A binder for the peptidase C39 domain-containing protein from Pectobacteriaceae faced a mixed chemical problem. The site combined aromatic and aliphatic side chains, many of them on loops, with histidines and the exposed backbone of a strand. Covering the greasy parts meant also covering polar groups, which pay a price for leaving water unless they find new hydrogen-bond partners.

The target sequence was: MNRVLPFILEAQQGHLQCWAAIAISLGRFYQRQFVPTQQEFARQVLGANCDQVCSPLQAMRHMHLEYQEQEGILPLIQLKSHLQSGHPLLVAMRYFIGWHLVVIYGVDEEDNVWLADPLYGLTCLPYEQLQQSYLQHYQWSHSYLFVRHIELLTGKSG

The starting design, an 88-residue minibinder, was: MIILKDFPLEEQLRLMDRVVEDNREEIERKFPGLFEEPSIKSELFDSQDAVKALMEELFRRHGIEIGMSLDEFMALFEEYVLRLRRRR

This is the structural model for those sequences.
């Protein structure tokens, strides 16, 4: 299976706000009506003192992106199904003092994953390698699966 | 001006410990739980640049320039934090 989504990682503006770059990039991918600049978004989320870290839950809510959190590595079959449905995957990678956020936006026929990293740029690596570690320091710990408005799509009235 | 990069590893770690202990309250306030085992609820996401920037400021207050790239600094800081955790 080969699916690479048209996800564009917006370049990070400064060193403090990787989470904002990711949230803005996801907002543009999903064609939200109002996508602010990274600085405006950071101020909307954290207020005037916005050179702080931010949880992905808080940032994604402010971008109006609904998701399901799944602890651990998303199995390859599920990852392929998720990408085939047209959704990128937000991944939190644990390291010694916290989490590093990356987006998986593609998979190819050889089971390489296409990964957008706000610090290190775009890369492509085997899924099997990513399961073990990323850049020898990061370990895939949580997966965030975006969910569209299921209530409208299912037609449930009751 | 003293440059941290120019010292052997064990001296770098000793200087790090002095700077951290002298400024622990400020570090803990800006990065709650920085020295503890990470939790997804701890809100420390993509903090590498911010941690280095704070540590650069604190080292300068002690008359020391770090003189390291982000990757070099994070490798040193990782060794320091892991040693702290092993002592617990």
């Amino acid at each position: 299976m080969n699916r690479v989504l048209p996800f564009i990682l917006e370049a990070q503006q400064g060193h403090l706000q990787c989470w904002a770059a990711i949230a803005i990039s996801l907002g543009r991918f999903y064609q939200r009506q109002f996508v602010p600049t990274q600085q405006e978004f950071a101020r909307q989320v954290l207020g005037a003192n916005c050179d702080q870290v931010c949880s992905p839950l808080q940032a994604m809510r402010h971008m109006h992106l609904e998701y399901q959190e799944q602890e651990g590595i998303l199995p390859l079959i599920q990852l392929k199904s998720h990408l085939q449905s047209g959704h990128p995957l937000l991944v939190a990678m644990r390291y010694f003092i916290g989490w590093h956020l990356v987006v998986i936006y593609g998979v190819d026929e050889e089971d390489n994953v296409w990964l957008a990293d706000p610090l290190y740029g775009l890369t492509c690596l085997p899924y099997e390698q990513l399961q073990q570690s990323y850049l020898q320091h990061y370990q895939w710990s949580h997966s965030y699966l975006f969910v569209r408005h299921i209530e409208l799509l299912t037609g449930k009235s009751g | 001006m003293i440059i941290l990069k120019d010292f052997p590893l064990e001296e770098q770690l000793r200087l790090m410990d002095r700077v951290v202990e002298d400024n622990r309250e400020e570090i803990e306030r800006k990065f709650p739980g920085l020295f503890e085992e990470p939790s997804i609820k701890s809100e420390l996401f993509d903090s590498q640049d911010a941690v280095k920037a704070l540590m650069e400021e604190l080292f300068r207050r002690h008359g020391i320039e770090i003189g390291m790239s982000l990757d070099e600094f994070m490798a040193l800081f990782e060794e320091y934090v892991l040693r702290l955790r092993r002592r617990r």

All structures and binding outcomes here were computed, not measured.

In the starting model, a binder loop lay along the target's strand, with Leu44 and Asp46 hydrogen-bonding backbone to backbone with target Trp99. The binder's third helix covered target Phe96 and Ile97. Each variant was made from the running best, initially this design, and compared with it.

Changing Leu34 to Ala, in a binder loop, was predicted to weaken binding. The leucine had rested against target Ile97, a contact that alanine's lone methyl group was probably too short to keep. The variant could not be placed reliably on the target, so its own contacts were unknown.

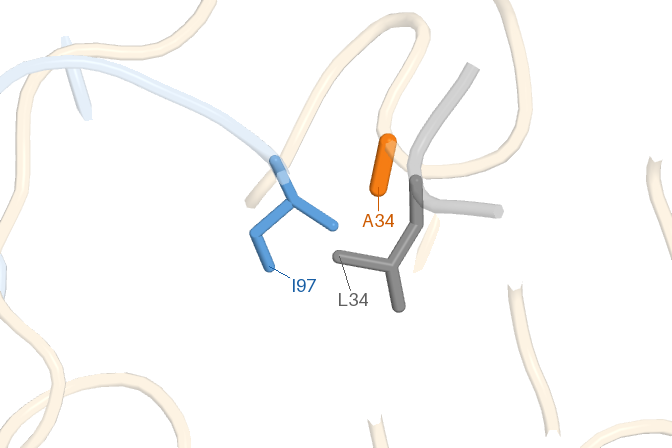
Leu34 to Ala beside target Ile97, with the old side chain in gray, the new one in orange and the target in blue. Only one of the repeated predictions is pictured each time, with dashes for its possible hydrogen bonds; only those that persist from model to model count as bonds in the text.

Changing Ile40 to Glu together with Ser47 to Val was predicted to strengthen binding greatly. In the binder's second helix, Ser47 had hydrogen-bonded to target Tyr95, whereas valine settled against target Leu16, a natural hydrophobic pairing. In the loop, Ile40 had leaned on target Trp99, which glutamate only grazed. Binder Ala50 and Met74 gained contacts with target His15 and Tyr95, respectively, although binder Gln48 lost its hydrogen bond to Tyr95. Neither change could be credited alone, and both entered the running best.

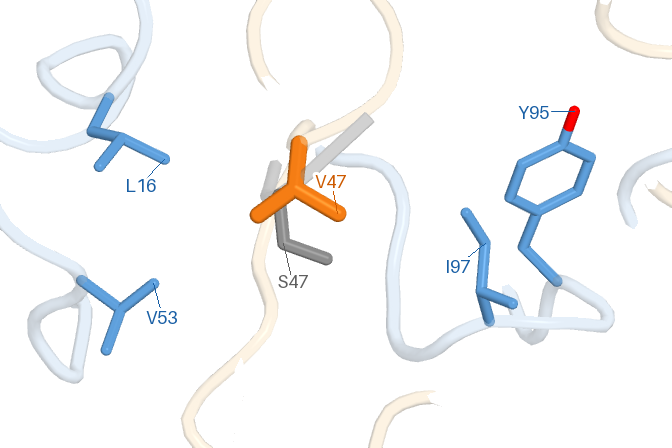
Ser47 to Val, with target Leu16, Val53, Tyr95 and Ile97.

Switching the new Glu40 to Gln left predicted binding about the same. Glutamine skimmed target Trp99 as glutamate had, and also brushed target Glu71. The negative charge seemed to matter little at this fringe position, and Glu40 stayed.

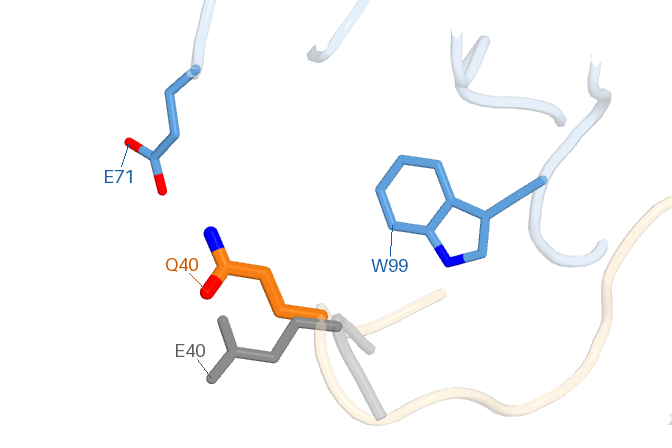
Glu40 to Gln near target Glu71 and Trp99.

In the third helix, Glu78 to Met made no appreciable difference to predicted binding. Glutamate had lain against target Phe96, and methionine reached Tyr95 and His137 as well, while binder Pro38 lost touch with target Gly98. The wider coverage brought no evident benefit and was not kept.

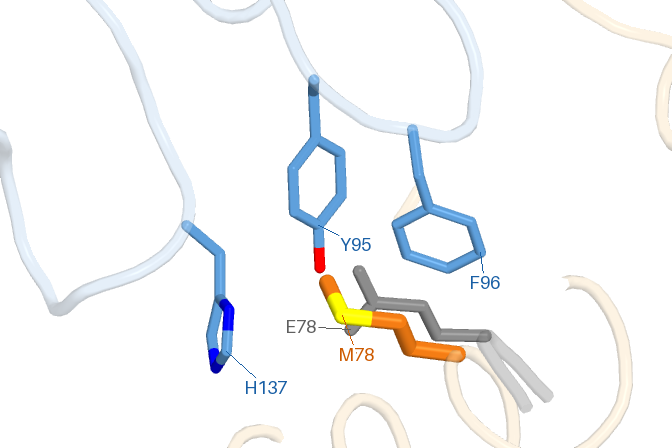
Glu78 to Met, with target Tyr95, Phe96 and His137.

A variant combining Phe45 to Asp with Glu78 to Ile was predicted to weaken binding severely. From the binder's loop, Phe45 had nestled among target Ser55, Pro56, Trp99 and Leu101, while Glu78 had met Phe96. No dependable arrangement of the new complex emerged. Putting a small, charged group into a largely hydrophobic niche was a plausible cause, though the pairing left the blame unassigned.

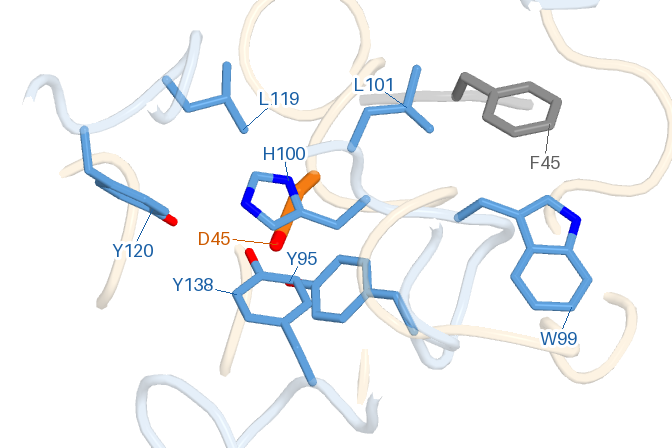
Phe45 to Asp, with the variant laid onto the earlier design's pose and target residues including Trp99, His100 and Leu101.

Leu34 to Tyr with Glu43 to Ile, both at loop positions, was also predicted to weaken binding sharply. Tyrosine still met target Ile97, and isoleucine pressed against target Val53, which glutamate had hardly reached. The losses appeared in the binder's third helix: Met74 and Phe77 both came away from target Ile97, and Met74 from Tyr95 too. The bulkier tyrosine may have disturbed the packing around Ile97, but it was not tested alone.

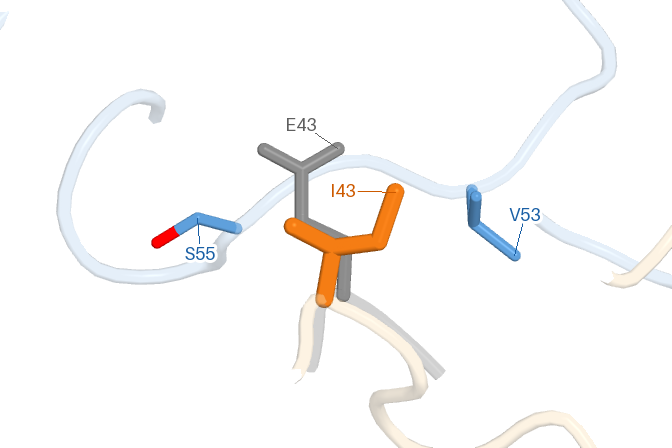
Glu43 to Ile beside target Val53 and Ser55.

Pairing Leu44 to Trp with Glu78 to Ala was predicted to weaken binding. Tryptophan preserved leucine's contact with target Val53 and its backbone bond to Trp99, and alanine still touched target Phe96. Binder Gln48 regained its bond to target Tyr95, but binder Phe45 lost target Leu101 and binder Phe31 lost target Leu16. Fitting the large indole ring may have shifted the loop, although the shorter side chain at 78 could have contributed.

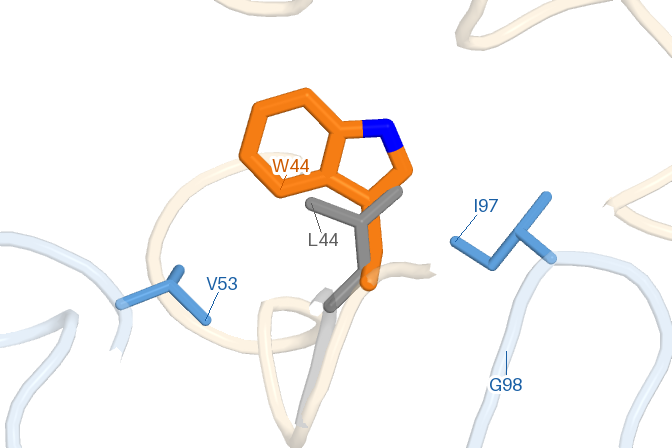
Leu44 to Trp, with target Val53, Ile97 and Gly98.

Leu9 to Arg, in the first helix, was predicted to strengthen binding and joined the running best. Neither side chain made a consistent contact with the target. Elsewhere, binder Ser39 gained a backbone hydrogen bond to target Arg94 and binder Gln48 bonded to target Tyr95, while some packing on target Leu16, Gly98 and Tyr95 disappeared. An indirect effect on the binder's shape or charge was possible, but the contacts did not explain the result.

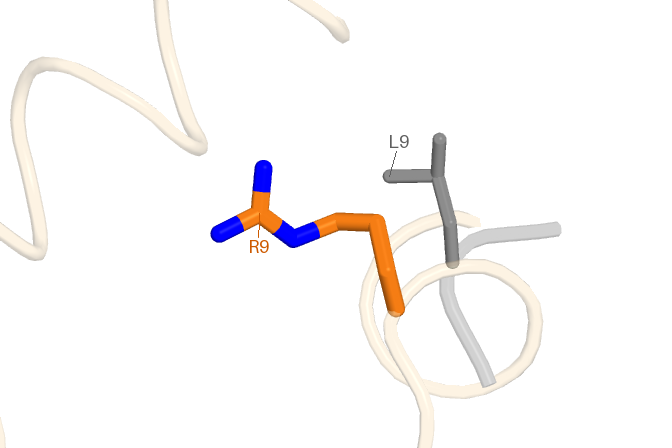
Leu9 to Arg, with no target residue close enough to be drawn.

Changing Asp46 to Asn along with Asp49 to Pro was predicted to strengthen binding further. Asparagine kept aspartate's place against target Cys18, His100 and Leu101, and its bonds to the backbone of Trp99 and Leu101. It gave up a hydrogen bond to His100 and added contact with target Leu119. Residue 49, early in the second helix, switched from target His15 to Leu119 as well. A neutral amide is cheaper to bury than a carboxylate, and proline can steady a helix's first turn, so either change may have helped. Both were carried forward.

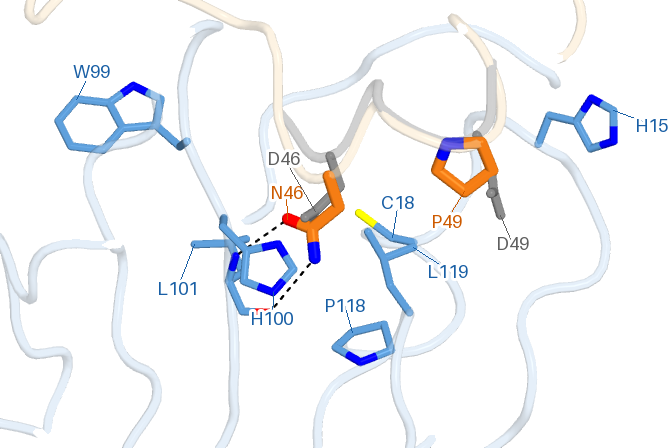
Asp46 to Asn and Asp49 to Pro among target residues including His15, Cys18, His100, Leu101 and Leu119.

Gln48 to Met, in the second helix, was predicted to weaken binding. Glutamine had lain against target Tyr95 and Leu119 while hydrogen-bonding to His100 and Tyr138. Methionine lost those bonds and instead met target Tyr95, Phe96 and Ile97, where binder Met74 and Phe77 lost contacts. This spot apparently needed a side chain able to satisfy the target's polar groups.

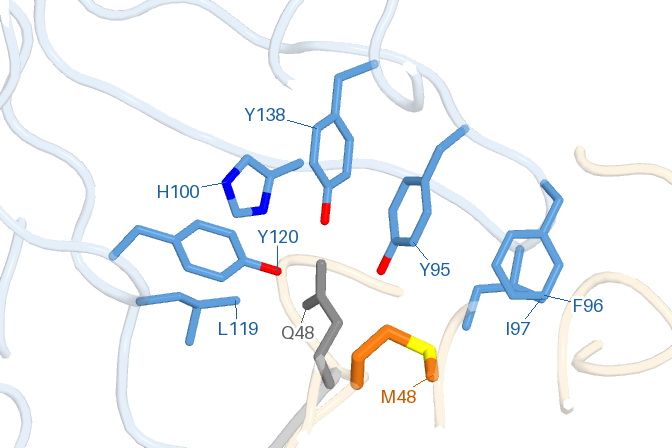
Gln48 to Met among target residues including Tyr95, Phe96, Ile97, His100 and Tyr138.

With Glu43 to Leu, predicted binding was essentially unchanged. Leucine sat against target Val53 and Ser55, where glutamate had only skimmed Val53, but binder Phe45 lost its own contact with Ser55. Glu43 stayed. Tolerance of a hydrophobic residue here cast more suspicion on Tyr34 in the earlier pair, without proving the case.

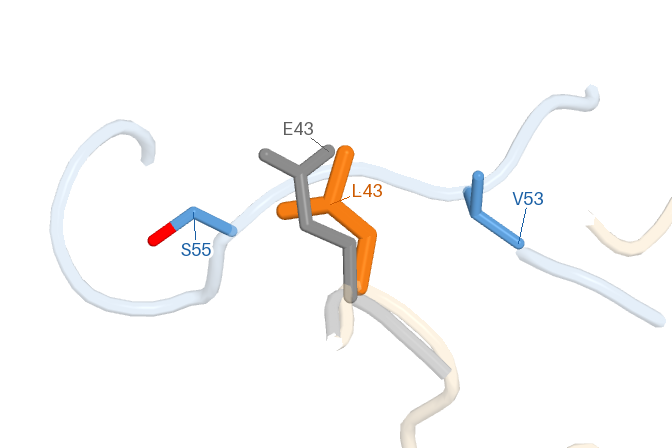
Glu43 to Leu next to target Val53 and Ser55.

Asn46 to Phe together with Glu78 to Arg was predicted to weaken binding. The ring reached additional target residues, Trp19, Ile22 and Pro118, and the backbone bond to Trp99 survived, but the hydrogen bond to the Leu101 backbone was gone. Arginine stayed on target Phe96 and touched His137 without the hydrogen bond that glutamate made there in the running best. The extra packing apparently failed to repay the lost polar pairing.

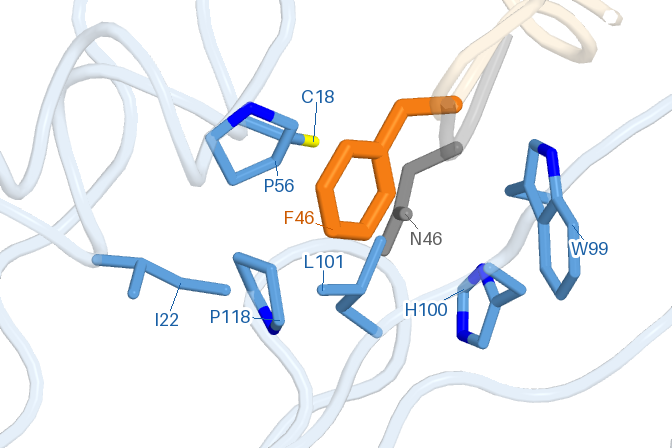
Asn46 to Phe among target residues including Cys18, Ile22, Trp99, Leu101 and Pro118.

Combining Asn46 to Tyr with Val47 to Ser was predicted to weaken binding by a wide margin. Tyrosine lay outside asparagine's niche, against target Val53, Ile97 and Gly98, with no bonds to the Trp99 or Leu101 backbone. Serine merely grazed target Gln17, where valine had by then been in light contact with Leu16, Val53 and Ile97. Losing the attachment to the strand was a likely cause, though the return to serine may have added to it.

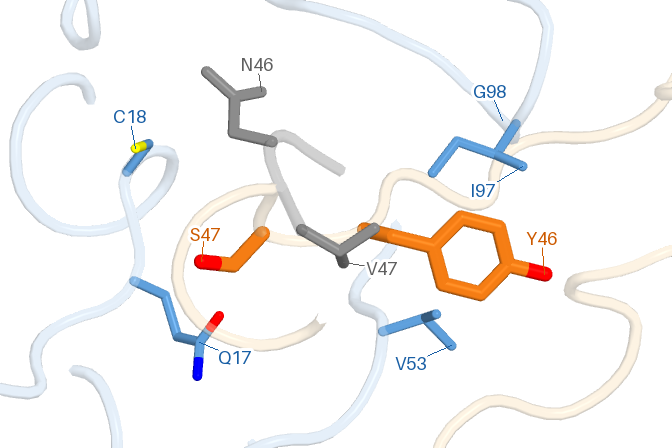
Asn46 to Tyr and Val47 to Ser, with the old binder laid onto the new pose near target Gln17, Cys18, Val53, Ile97 and Gly98.

On its own, Phe45 to Leu was predicted to weaken binding. Leucine retained target Pro56, Trp99 and Leu101 but no longer reached Ser55. Hydrophobicity alone seemed insufficient, perhaps because a broad, flat ring filled this space better.

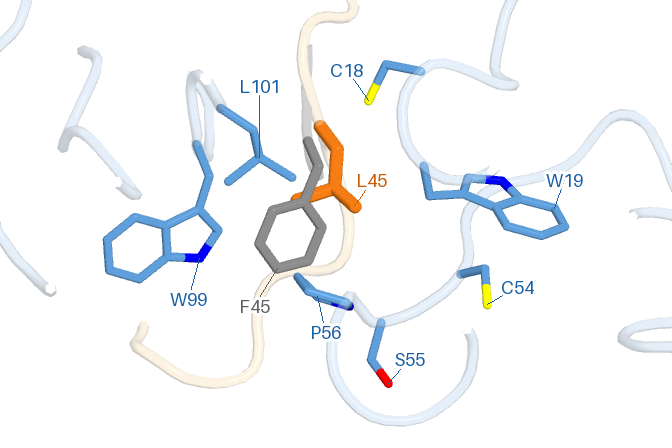
Phe45 to Leu among target residues including Ser55, Pro56, Trp99 and Leu101.

Changing Phe45 to Trp left predicted binding roughly level. Tryptophan kept all of phenylalanine's partners and added target Leu57. Read alongside leucine and aspartate, this suggested a preference for an aromatic ring, with no reward for a larger one. Phe45 remained.

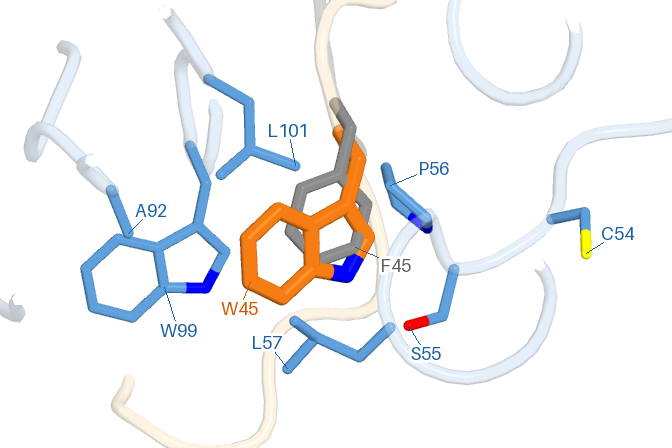
Phe45 to Trp among target residues including Ser55, Pro56, Leu57, Trp99 and Leu101.

Leu44 to Met with Glu78 to Leu was predicted to weaken binding. Methionine held the backbone bond to target Trp99 and added contact with Gly98, while leucine touched target Phe96 and His137 but could not hydrogen-bond to the histidine. Binder Asn46 gained a bond to target His100, yet binder Phe45 slipped off target Ser55. As with tryptophan at 44, a disturbed neighbor may have mattered, though the two changes were not separated.

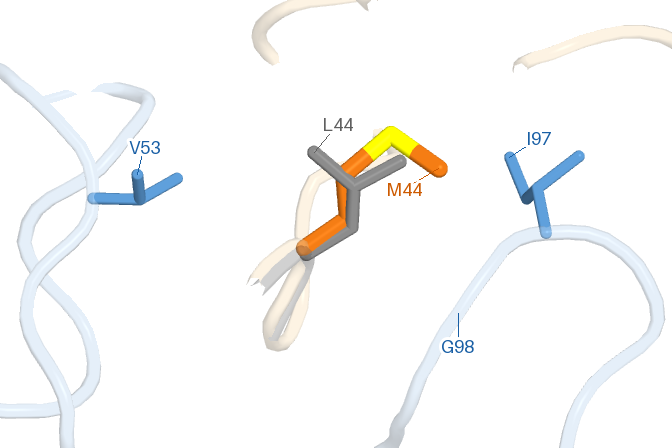
Leu44 to Met, with target Val53, Ile97 and Gly98.

Glu78 to Arg alone had little effect on predicted binding and was not kept. Arginine maintained the contact with target Phe96 and dropped the hydrogen bond to His137, which therefore looked dispensable. This pointed to Asn46 to Phe as the damaging change in the earlier variant containing Arg78.

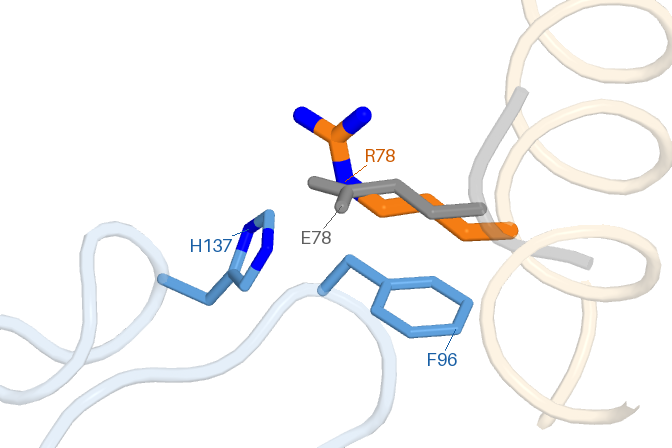
Glu78 to Arg beside target Phe96 and His137.

The overall best design carried Leu9 to Arg, Ile40 to Glu, Asp46 to Asn, Ser47 to Val and Asp49 to Pro. Its interface was modelled with confidence, and it was predicted to bind far more strongly than the start.

Its sequence was: MIILKDFPREEQLRLMDRVVEDNREEIERKFPGLFEEPSEKSELFNVQPAVKALMEELFRRHGIEIGMSLDEFMALFEEYVLRLRRRR

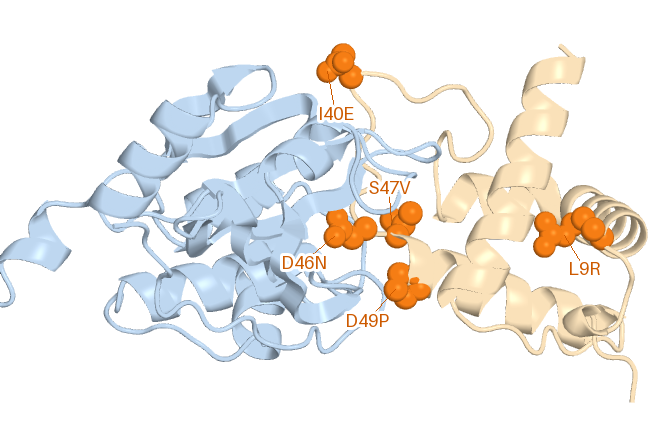
The whole final complex, with the target in pale blue, the binder in pale orange and the side chains that differ from the start as orange spheres.

The predictions favored a binder whose loop paired with the backbone of target Trp99 and set an aromatic ring, Phe or Trp, at position 45. Beside it they favored compact, polar Asn46, bonded to the backbone of target Leu101, and Gln48, bonded to target His100 and Tyr138. Val47 and Pro49 suited the start of the second helix, though each arrived with another change, and Arg9 helped for unclear reasons. Binder Leu34 and the third helix's Met74, Phe77 and Val81 supplied hydrophobic cover for target Phe96 and Ile97, while binder positions 40, 43 and 78 tolerated the single changes tried.

The predictions argued against shrinking Leu34, removing the ring at 45, putting a ring at 46 or making 48 hydrophobic. Less directly, they also discouraged enlarging Leu34 or replacing Leu44. Above all, they favored preserving the hydrogen bonds around the target's strand over simply touching more of its surface.